# Designing a minibinder against the acetylase RimI

The target is the ribosomal protein S18 acetylase RimI from Micromonosporaceae, possibly a single domain of it.

Target sequence: MVDVRLEPMTEDEYKPWREAVEVQYAESIAASGRSAEDAARQSAEAYAQLLPDESATPGHHFWYAYDSDRQDGDRQESDRQDGDGRDGDGQEGDRQDRDDHRGGDRRVGFLWVKVTDNAAFIYNIAVEPDVRRSGYGRAIMLAAERWCRDNALTRIGLHVFAHNTGARALYEQLGFLETGRNLAKNL

The binder is a helical protein of 68 residues.

Starting sequence: MSELLEELKERLREKFKGHENTFFGRNMYFEALSRVDKASEDSKDREEFKRAFEELMAKLEERLKKLQ

Computed backbone of the complex, before any changes:
């Protein structure tokens, strides 16, 4: 079972992430029939209204998730089976210095939560495309729950579309209860 | 209390009509539904629940104006 560590985004990390999700949202608007120009404008306006102080907007929290493989570093057998065989993974500094790594740990996804009162709501959760189906979605959700408990939050919720059967199955296994299209768990 | 909960959820749905097709409108709506559920669980009687809902609704109306 994989494990992840949530690290708050730095401002230098937040800025390119913020630009990317704004572009992604504009693309989804355009796919629904809007011109690219209208979609870009609508997306920019929506993000400006939701996040007026960007990463410092009250109640909003942004993390990158990193593979925390100290325990699952015993899965380093697959890295070693990928042909290195050297004393672990200390051979290239670029693995530790790449934009998608922190302290030698690989970035595997992100998490965006909004907190209001004693409850958290997941606005977005993602696993990087090249590491999907490796258990990181579950690991990020468990890390989110742990963070909520550590901050005395009593509820965590999210929305999942009905057609996303894989995600719904995961959330049921984690103890979430469907309230129609919303999911929540008392902690 | 469950009849009141369904009534208040219907009011919420009507308030978000026209907003549910955008990422942010959907997120605000589903967050609000979750908060209504929690308010129902936390309130000791119908009057306290209604008061909590009206406070939530007032804040949502303010935010919805900013989305338009």
């Amino acid at each position: 079972m994989v494990d992840v560590r949530l690290e708050p985004m730095t401002e230098d990390e937040y800025k390119p992430w913020r630009e990317a999700v704004e572009v992604q949202y504009a693309e989804s608007i355009a796919a629904s029939g809007r011109s690219a120009e209208d979609a870009a404008r609508q997306s920019a306006e929506a993000y400006a209204q939701l996040l007026p102080d960007e990463s410092a907007t009250p109640g909003h929290h942004f993390w990158y998730a990193y593979d925390s493989d100290r325990q699952d570093g015993d899965r380093q057998e697959s890295d070693r089976q990928d042909g290195d065989g050297r004393d672990g993974d200390g051979q290239e500094g670029d693995r530790q210095d790449r934009d998608d790594h922190r302290g030698g740990d690989r970035r595997v996804g992100f998490l965006w939560v909004k907190v209001t009162d004693n409850a958290a709501f997941i606005y977005n959760i993602a696993v990087e495309p090249d590491v999907r189906r490796s258990g990181y979605g579950r690991a990020i959700m468990l890390a989110a729950e742990r963070w909520c408990r550590d901050n005395a939050l009593t509820r965590i919720g999210l929305h999942v579309f009905a057609h996303n059967t894989g995600a719904r199955a995961l959330y049921e296994q984690l103890g979430f209860l469907e309230t129609g299209r919303n999911l929540a768990k008392n902690l | 209390m469950s009849e009141l909960l369904e009534e208040l959820k219907e009011r919420l749905r009507e308030k978000f009509k026209g907003h549910e097709n955008t990422f942010f409108g959907r997120n605000m709506y589903f967050e609000a539904l979750s908060r209504v559920d929690k308010a129902s669980e936390d309130s000791k009687d119908r009057e306290e629940f209604k008061r909590a809902f009206e406070e939530l609704m007032a804040k949502l109306e303010e935010r919805l104006k900013k989305l338009q």

The site spans target helices bearing Y25, Y47 and L50, strands bearing K114, F121, Y123 and R155, and loops bearing D117, H159 and F161. All structures and outcomes here are computed rather than measured, so real binding may differ.

Each variant is compared with the working design, the best so far, which at first is the starting sequence. Below, target residues are labelled as such, and all others belong to the binder.

1. What do R26K, F30R and E31T in helix 2 do together with K66E in helix 3? Prediction: The variant ranks worse. Neither it nor the starting design can be placed reliably on the target, so contacts offer no explanation.

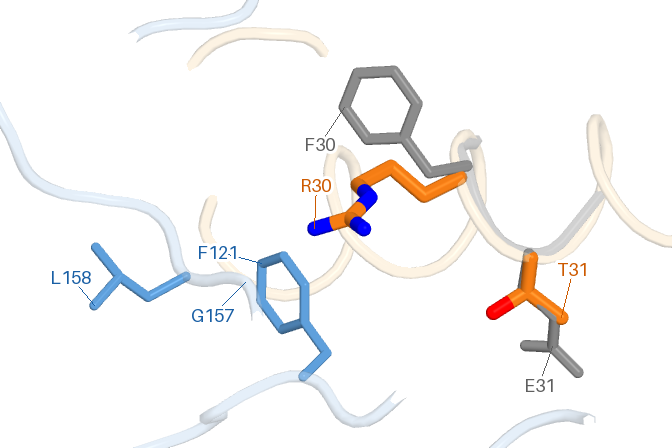
E31T and F30R near target F121, G157 and L158, with the old binder laid onto the new pose (old side chains gray, new ones orange, target residues blue). Dashes in these pictures mark polar contacts in a single prediction; some don't hold up in repeat predictions, and the text doesn't count them.

2. How does the binder fare with F23V, F30S and E41W in helix 2, plus R63Y in helix 3? Prediction: It ranks worse, and the starting design stays. Its placement remains uncertain, and no single mutation can be blamed.

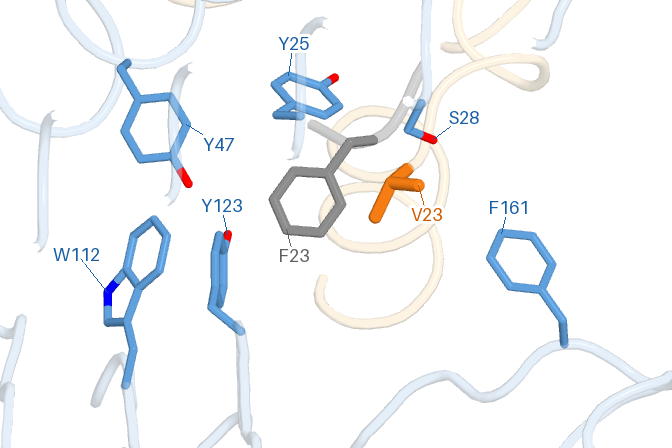
F23V with target Y25, W112 and Y123.

3. What follows from F24I and F30Y in helix 2, with R63K and L67M in helix 3? Prediction: The variant ranks better and becomes the working design. The binder now has a defined position. I24 nestles among target Y25, A46, Y47 and L50, a hydrophobic patch suited to a branched nonpolar side chain. Y30 lies against target F121, H159 and N182, and M67 meets target Q49. K63 sits near target K114, a potentially repulsive pairing. The gain belongs to the mutations as a set.

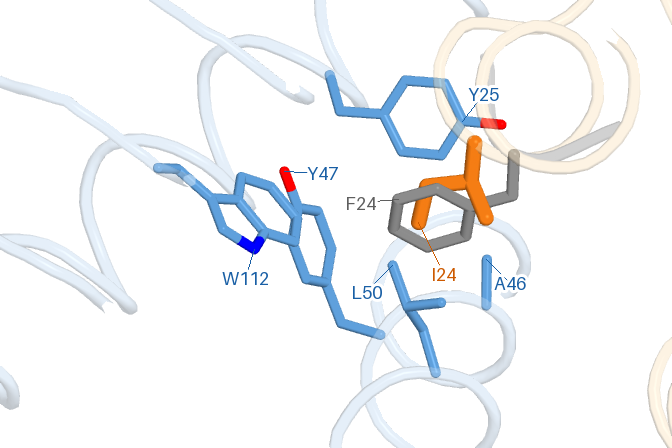
F24I with target Y25, A46, Y47 and L50.

4. What is the effect of K38Q in helix 2? Prediction: The ranking is essentially unchanged, and K38 stays. Lysine touches target A119 and R155 and hydrogen-bonds to target T154, while glutamine keeps only the contact with target R155. That hydrogen bond seems to contribute little.

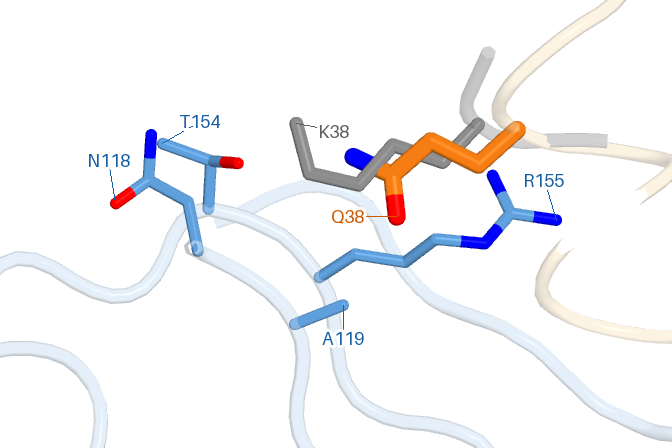
K38Q with target A119, T154 and R155.

5. How do I24K, E31K, S34E and R35M, all in helix 2, affect the design? Prediction: They are predicted to diminish binding greatly, and the binder loses its defined position. In the working design, E31 forms a salt bridge with target K114 and a hydrogen bond to target Y123, S34 hydrogen-bonds to target R155, and R35 touches target T116. Reversing the charge at 31 and putting lysine into the hydrophobic patch around I24 are both plausible causes.

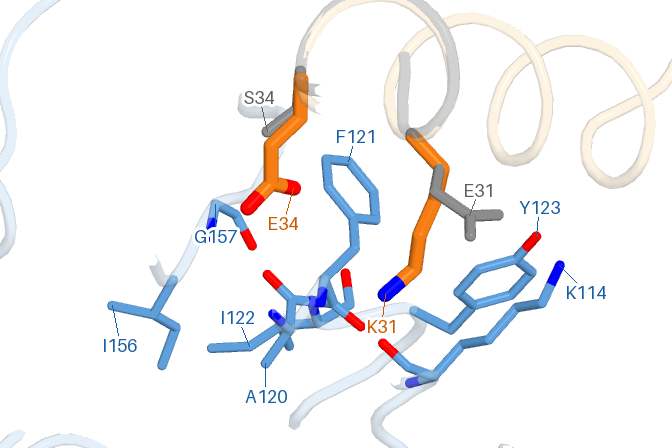
E31K and S34E near target K114, F121 and Y123, with the variant laid onto the earlier design's pose.

6. What about R13P in helix 1, T22Q in the following loop, Y30R in helix 2 and K66R in helix 3? Prediction: This variant ranks far worse and cannot be placed reliably. Previously T22 met target Y25, Y30 lay against target F121 and H159, and K66 touched target Q49. Arginine may replace the ring at 30 poorly. R13 had no consistent target contact, but proline could disrupt its helix.

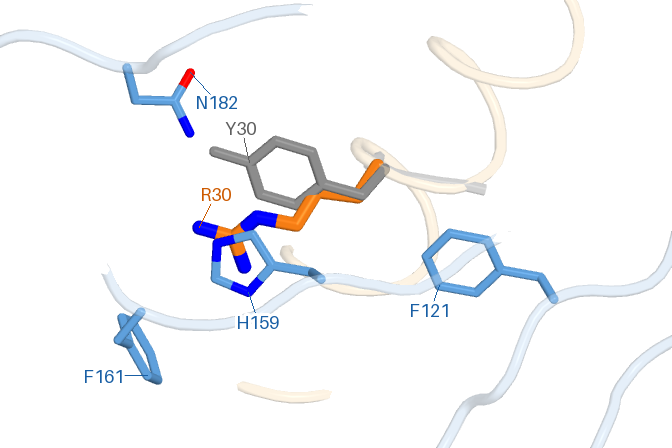
Y30R with target F121, H159 and N182.

7. What does T22L do in the loop before helix 2? Prediction: The binder is predicted to bind much more tightly, and L22 is carried forward. Threonine touches and hydrogen-bonds to target Y25. Leucine gives up that bond but keeps the contact and extends to target S28 and I29, so broader nonpolar packing probably outweighs the polar link. Elsewhere, M67 reaches target L50, and K38 loses its hydrogen bond to target T154.

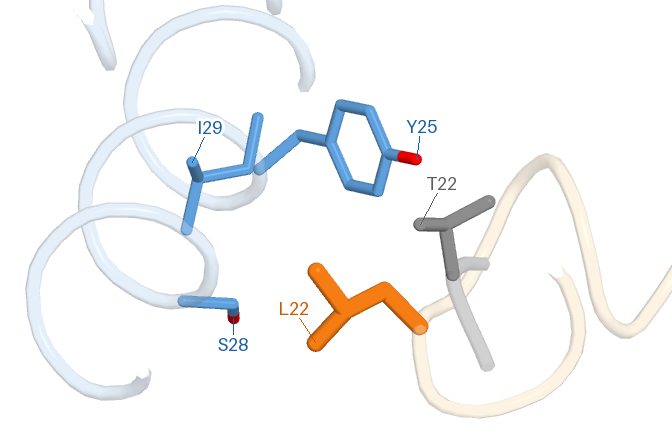
T22L with target Y25, S28 and I29.

8. How does S34M in helix 2 compare? Prediction: It is predicted to boost binding and joins the working design. Serine here touches only target F121, whereas methionine spreads across target A119, A120, F121 and R155. Its long, flexible side chain likely fills space over the strands. The gain comes even though Y30 loses a hydrogen bond to target N182 and K38 loses contact with target R155.

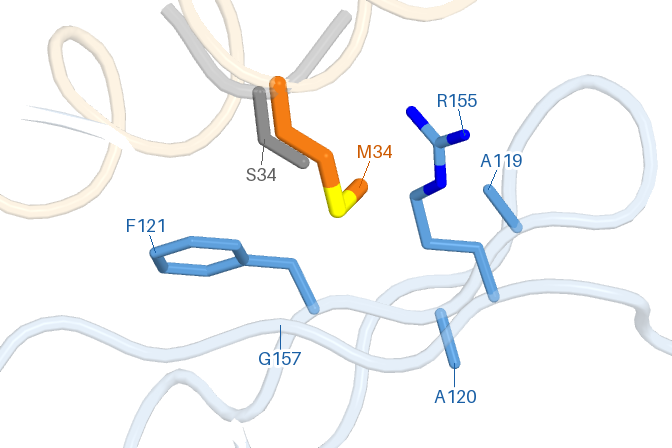
S34M with target A119, A120, F121 and R155.

9. What happens with N27F, Y30D, M34D and E41D along helix 2? Prediction: The variant ranks far worse, with no dependable placement. N27, Y30 and M34 had all rested against target F121, while E41 formed a salt bridge with target R155. Short, charged aspartates probably cover that aromatic surface poorly, though no mutation is tested alone.

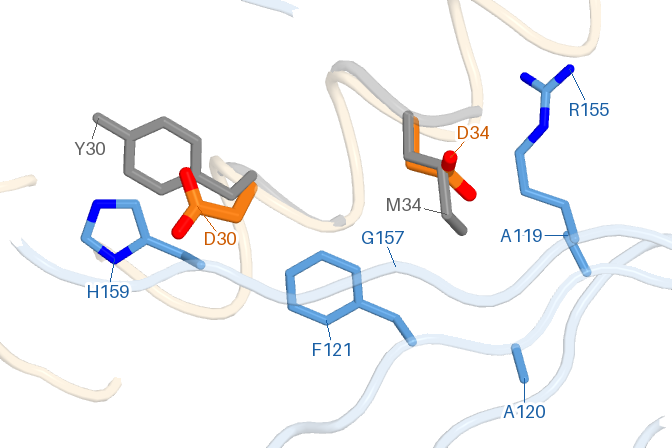
M34D and Y30D near target F121, R155 and H159, with the variant laid onto the earlier design's pose.

10. What does R26A do early in helix 2? Prediction: The binder is predicted to bind far more weakly. Arginine lies along target H159 and F161, and alanine retains only the latter. Contacts also disappear between E31 and target Y123, M34 and target A120, and K38 and target A119, although Y30 regains its hydrogen bond to target N182. The long arginine may help seat the whole helix.

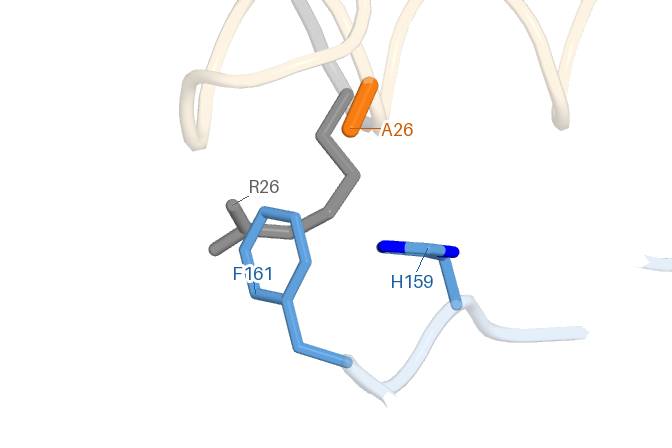
R26A with target H159 and F161.

11. What does R26M do at the same position? Prediction: It ranks far worse, so R26 stays. Methionine leaves target H159 and F161 and only grazes target N182. L22 also loses target S28, and M67 loses target L50. Length alone seems insufficient, and arginine's flat, charged end may be what suits these rings.

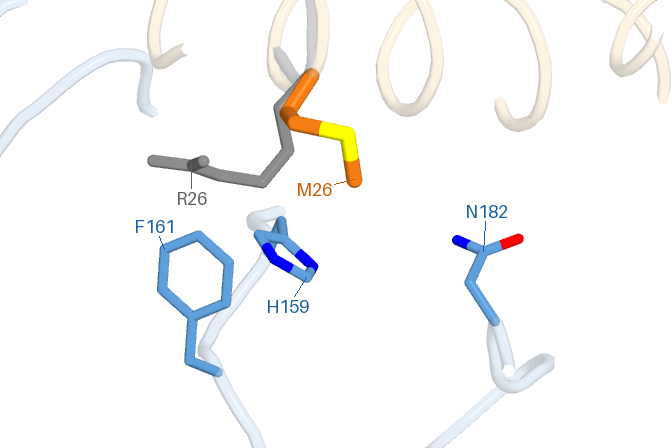
R26M with target H159, F161 and N182.

12. How does F23Q, at the start of helix 2, fare? Prediction: It is predicted to diminish binding sharply. Phenylalanine fits against target Y25, W112 and N124, while glutamine reaches only target Y25. M67 also loses target L50. New hydrogen bonds, from Y30 to target N182 and from R35 to the target backbone, apparently cannot replace the aromatic packing.

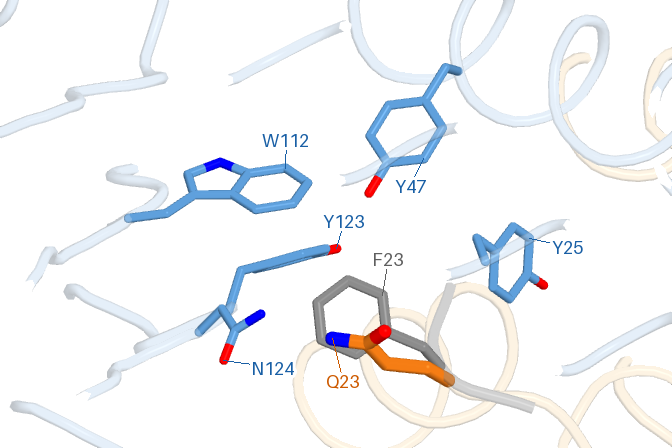
F23Q with target Y25, W112 and N124.

13. What if F23Q comes with L22T in the loop and R35I and A39M in helix 2? Prediction: The variant ranks worse. T22 and Q23 both hold on to target Y25 but lack the wider reach of leucine and phenylalanine. I35 still touches target T116, shedding both a salt bridge to target D117 and the nearby like charge of target K114. Position 39 makes no lasting contact either way, while M28 gains target Y123. The contacts do not settle why the drop is smaller than with F23Q alone.

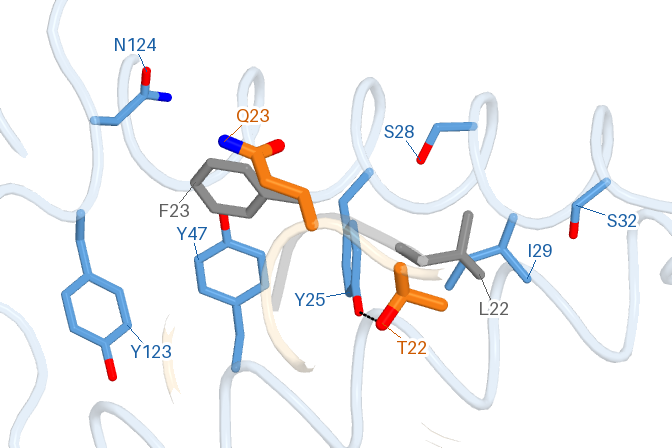
F23Q and L22T with target Y25, S28, I29 and N124.

14. What results from L22I in the loop with F23Y, E31Q and E41A in helix 2? Prediction: The binder is predicted to bind much more weakly, and its position becomes uncertain. Neutral residues at 31 and 41 cannot form the salt bridges to target K114 and R155. Reshaping 22 and 23 may also spoil the fit around target Y25, and these effects cannot be separated.

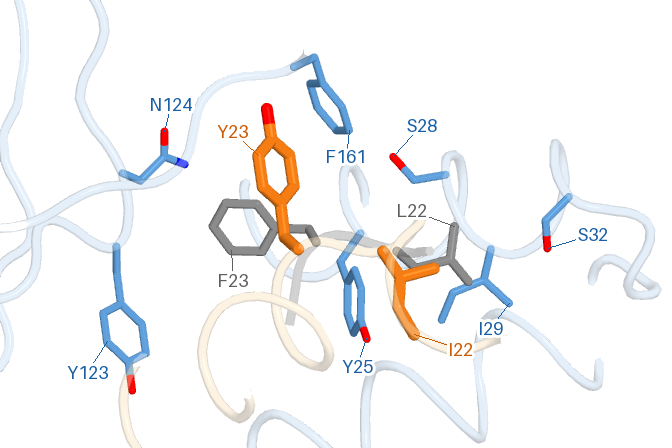
F23Y and L22I with target Y25, S28, I29 and N124.

15. What is the effect of R35N in helix 2? Prediction: It ranks about the same, and R35 stays. Asparagine keeps the contact with target T116 but loses the salt bridge to target D117, and K38 slips away from target A119. Relief of repulsion from target K114 may offset these losses.

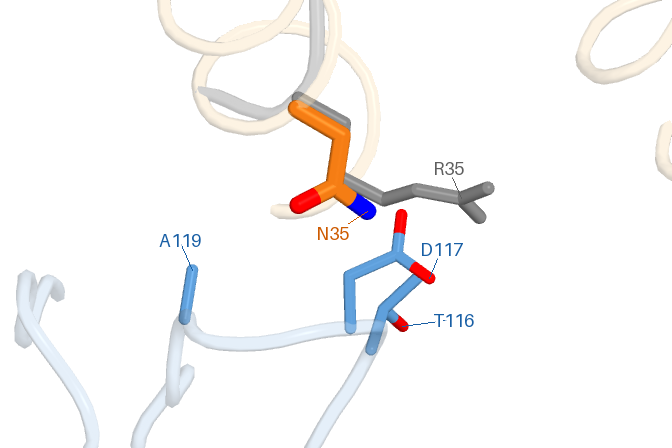
R35N with target T116, D117 and A119.

16. How do I24W and G25V in helix 2 combine with K66Q and M67H in helix 3? Prediction: The variant ranks far worse and has no reliable placement. Tryptophan may be too large for the patch that holds I24, and valine may crowd the spot where G25 just brushes target Y25. The other mutations could disturb K66's contact with target Q49 and M67's with target A46, Q49 and L50.

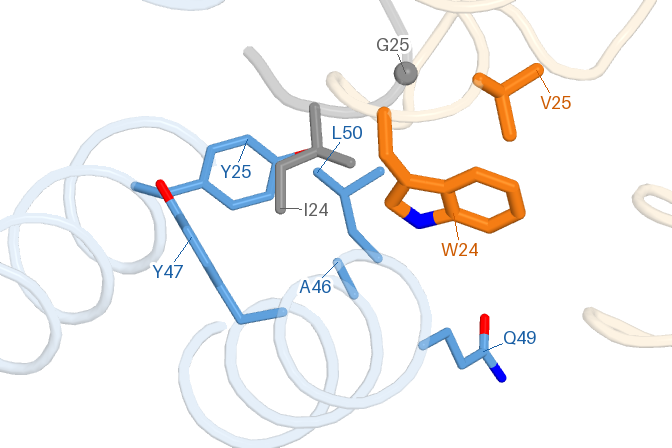
I24W and G25V with target Y25, A46, Y47 and L50.

The best design overall is variant 8, which carries T22L, F24I, F30Y, S34M, R63K and L67M. It ranks far better than the start, and its interface is predicted with confidence.

Final sequence: MSELLEELKERLREKFKGHENLFIGRNMYYEALMRVDKASEDSKDREEFKRAFEELMAKLEEKLKKMQ

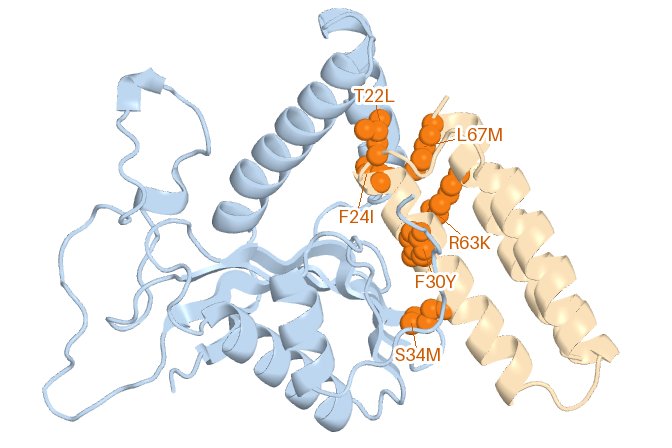
The final complex, with the target pale blue, the binder pale orange and side chains that differ from the start as orange spheres.

Against this target, the predictions favor a nonpolar cluster around target Y25, with leucine at 22 and phenylalanine at 23. They also favor arginine at 26 against target H159 and F161, and methionine at 34 over the strands. Single mutations support each of these choices. I24, Y30 and M67 add packing, and E31 and E41 pair with target K114 and R155, but their support comes only from combined mutations. Positions 35 and 38 tolerate the neutral polar replacements tried.

The predictions argue against a small polar residue at 22, glutamine at 23, and alanine or methionine at 26. Less directly, they discourage charge or great bulk at 24, charge at 30 or 34, and removal of the acids at 31 and 41.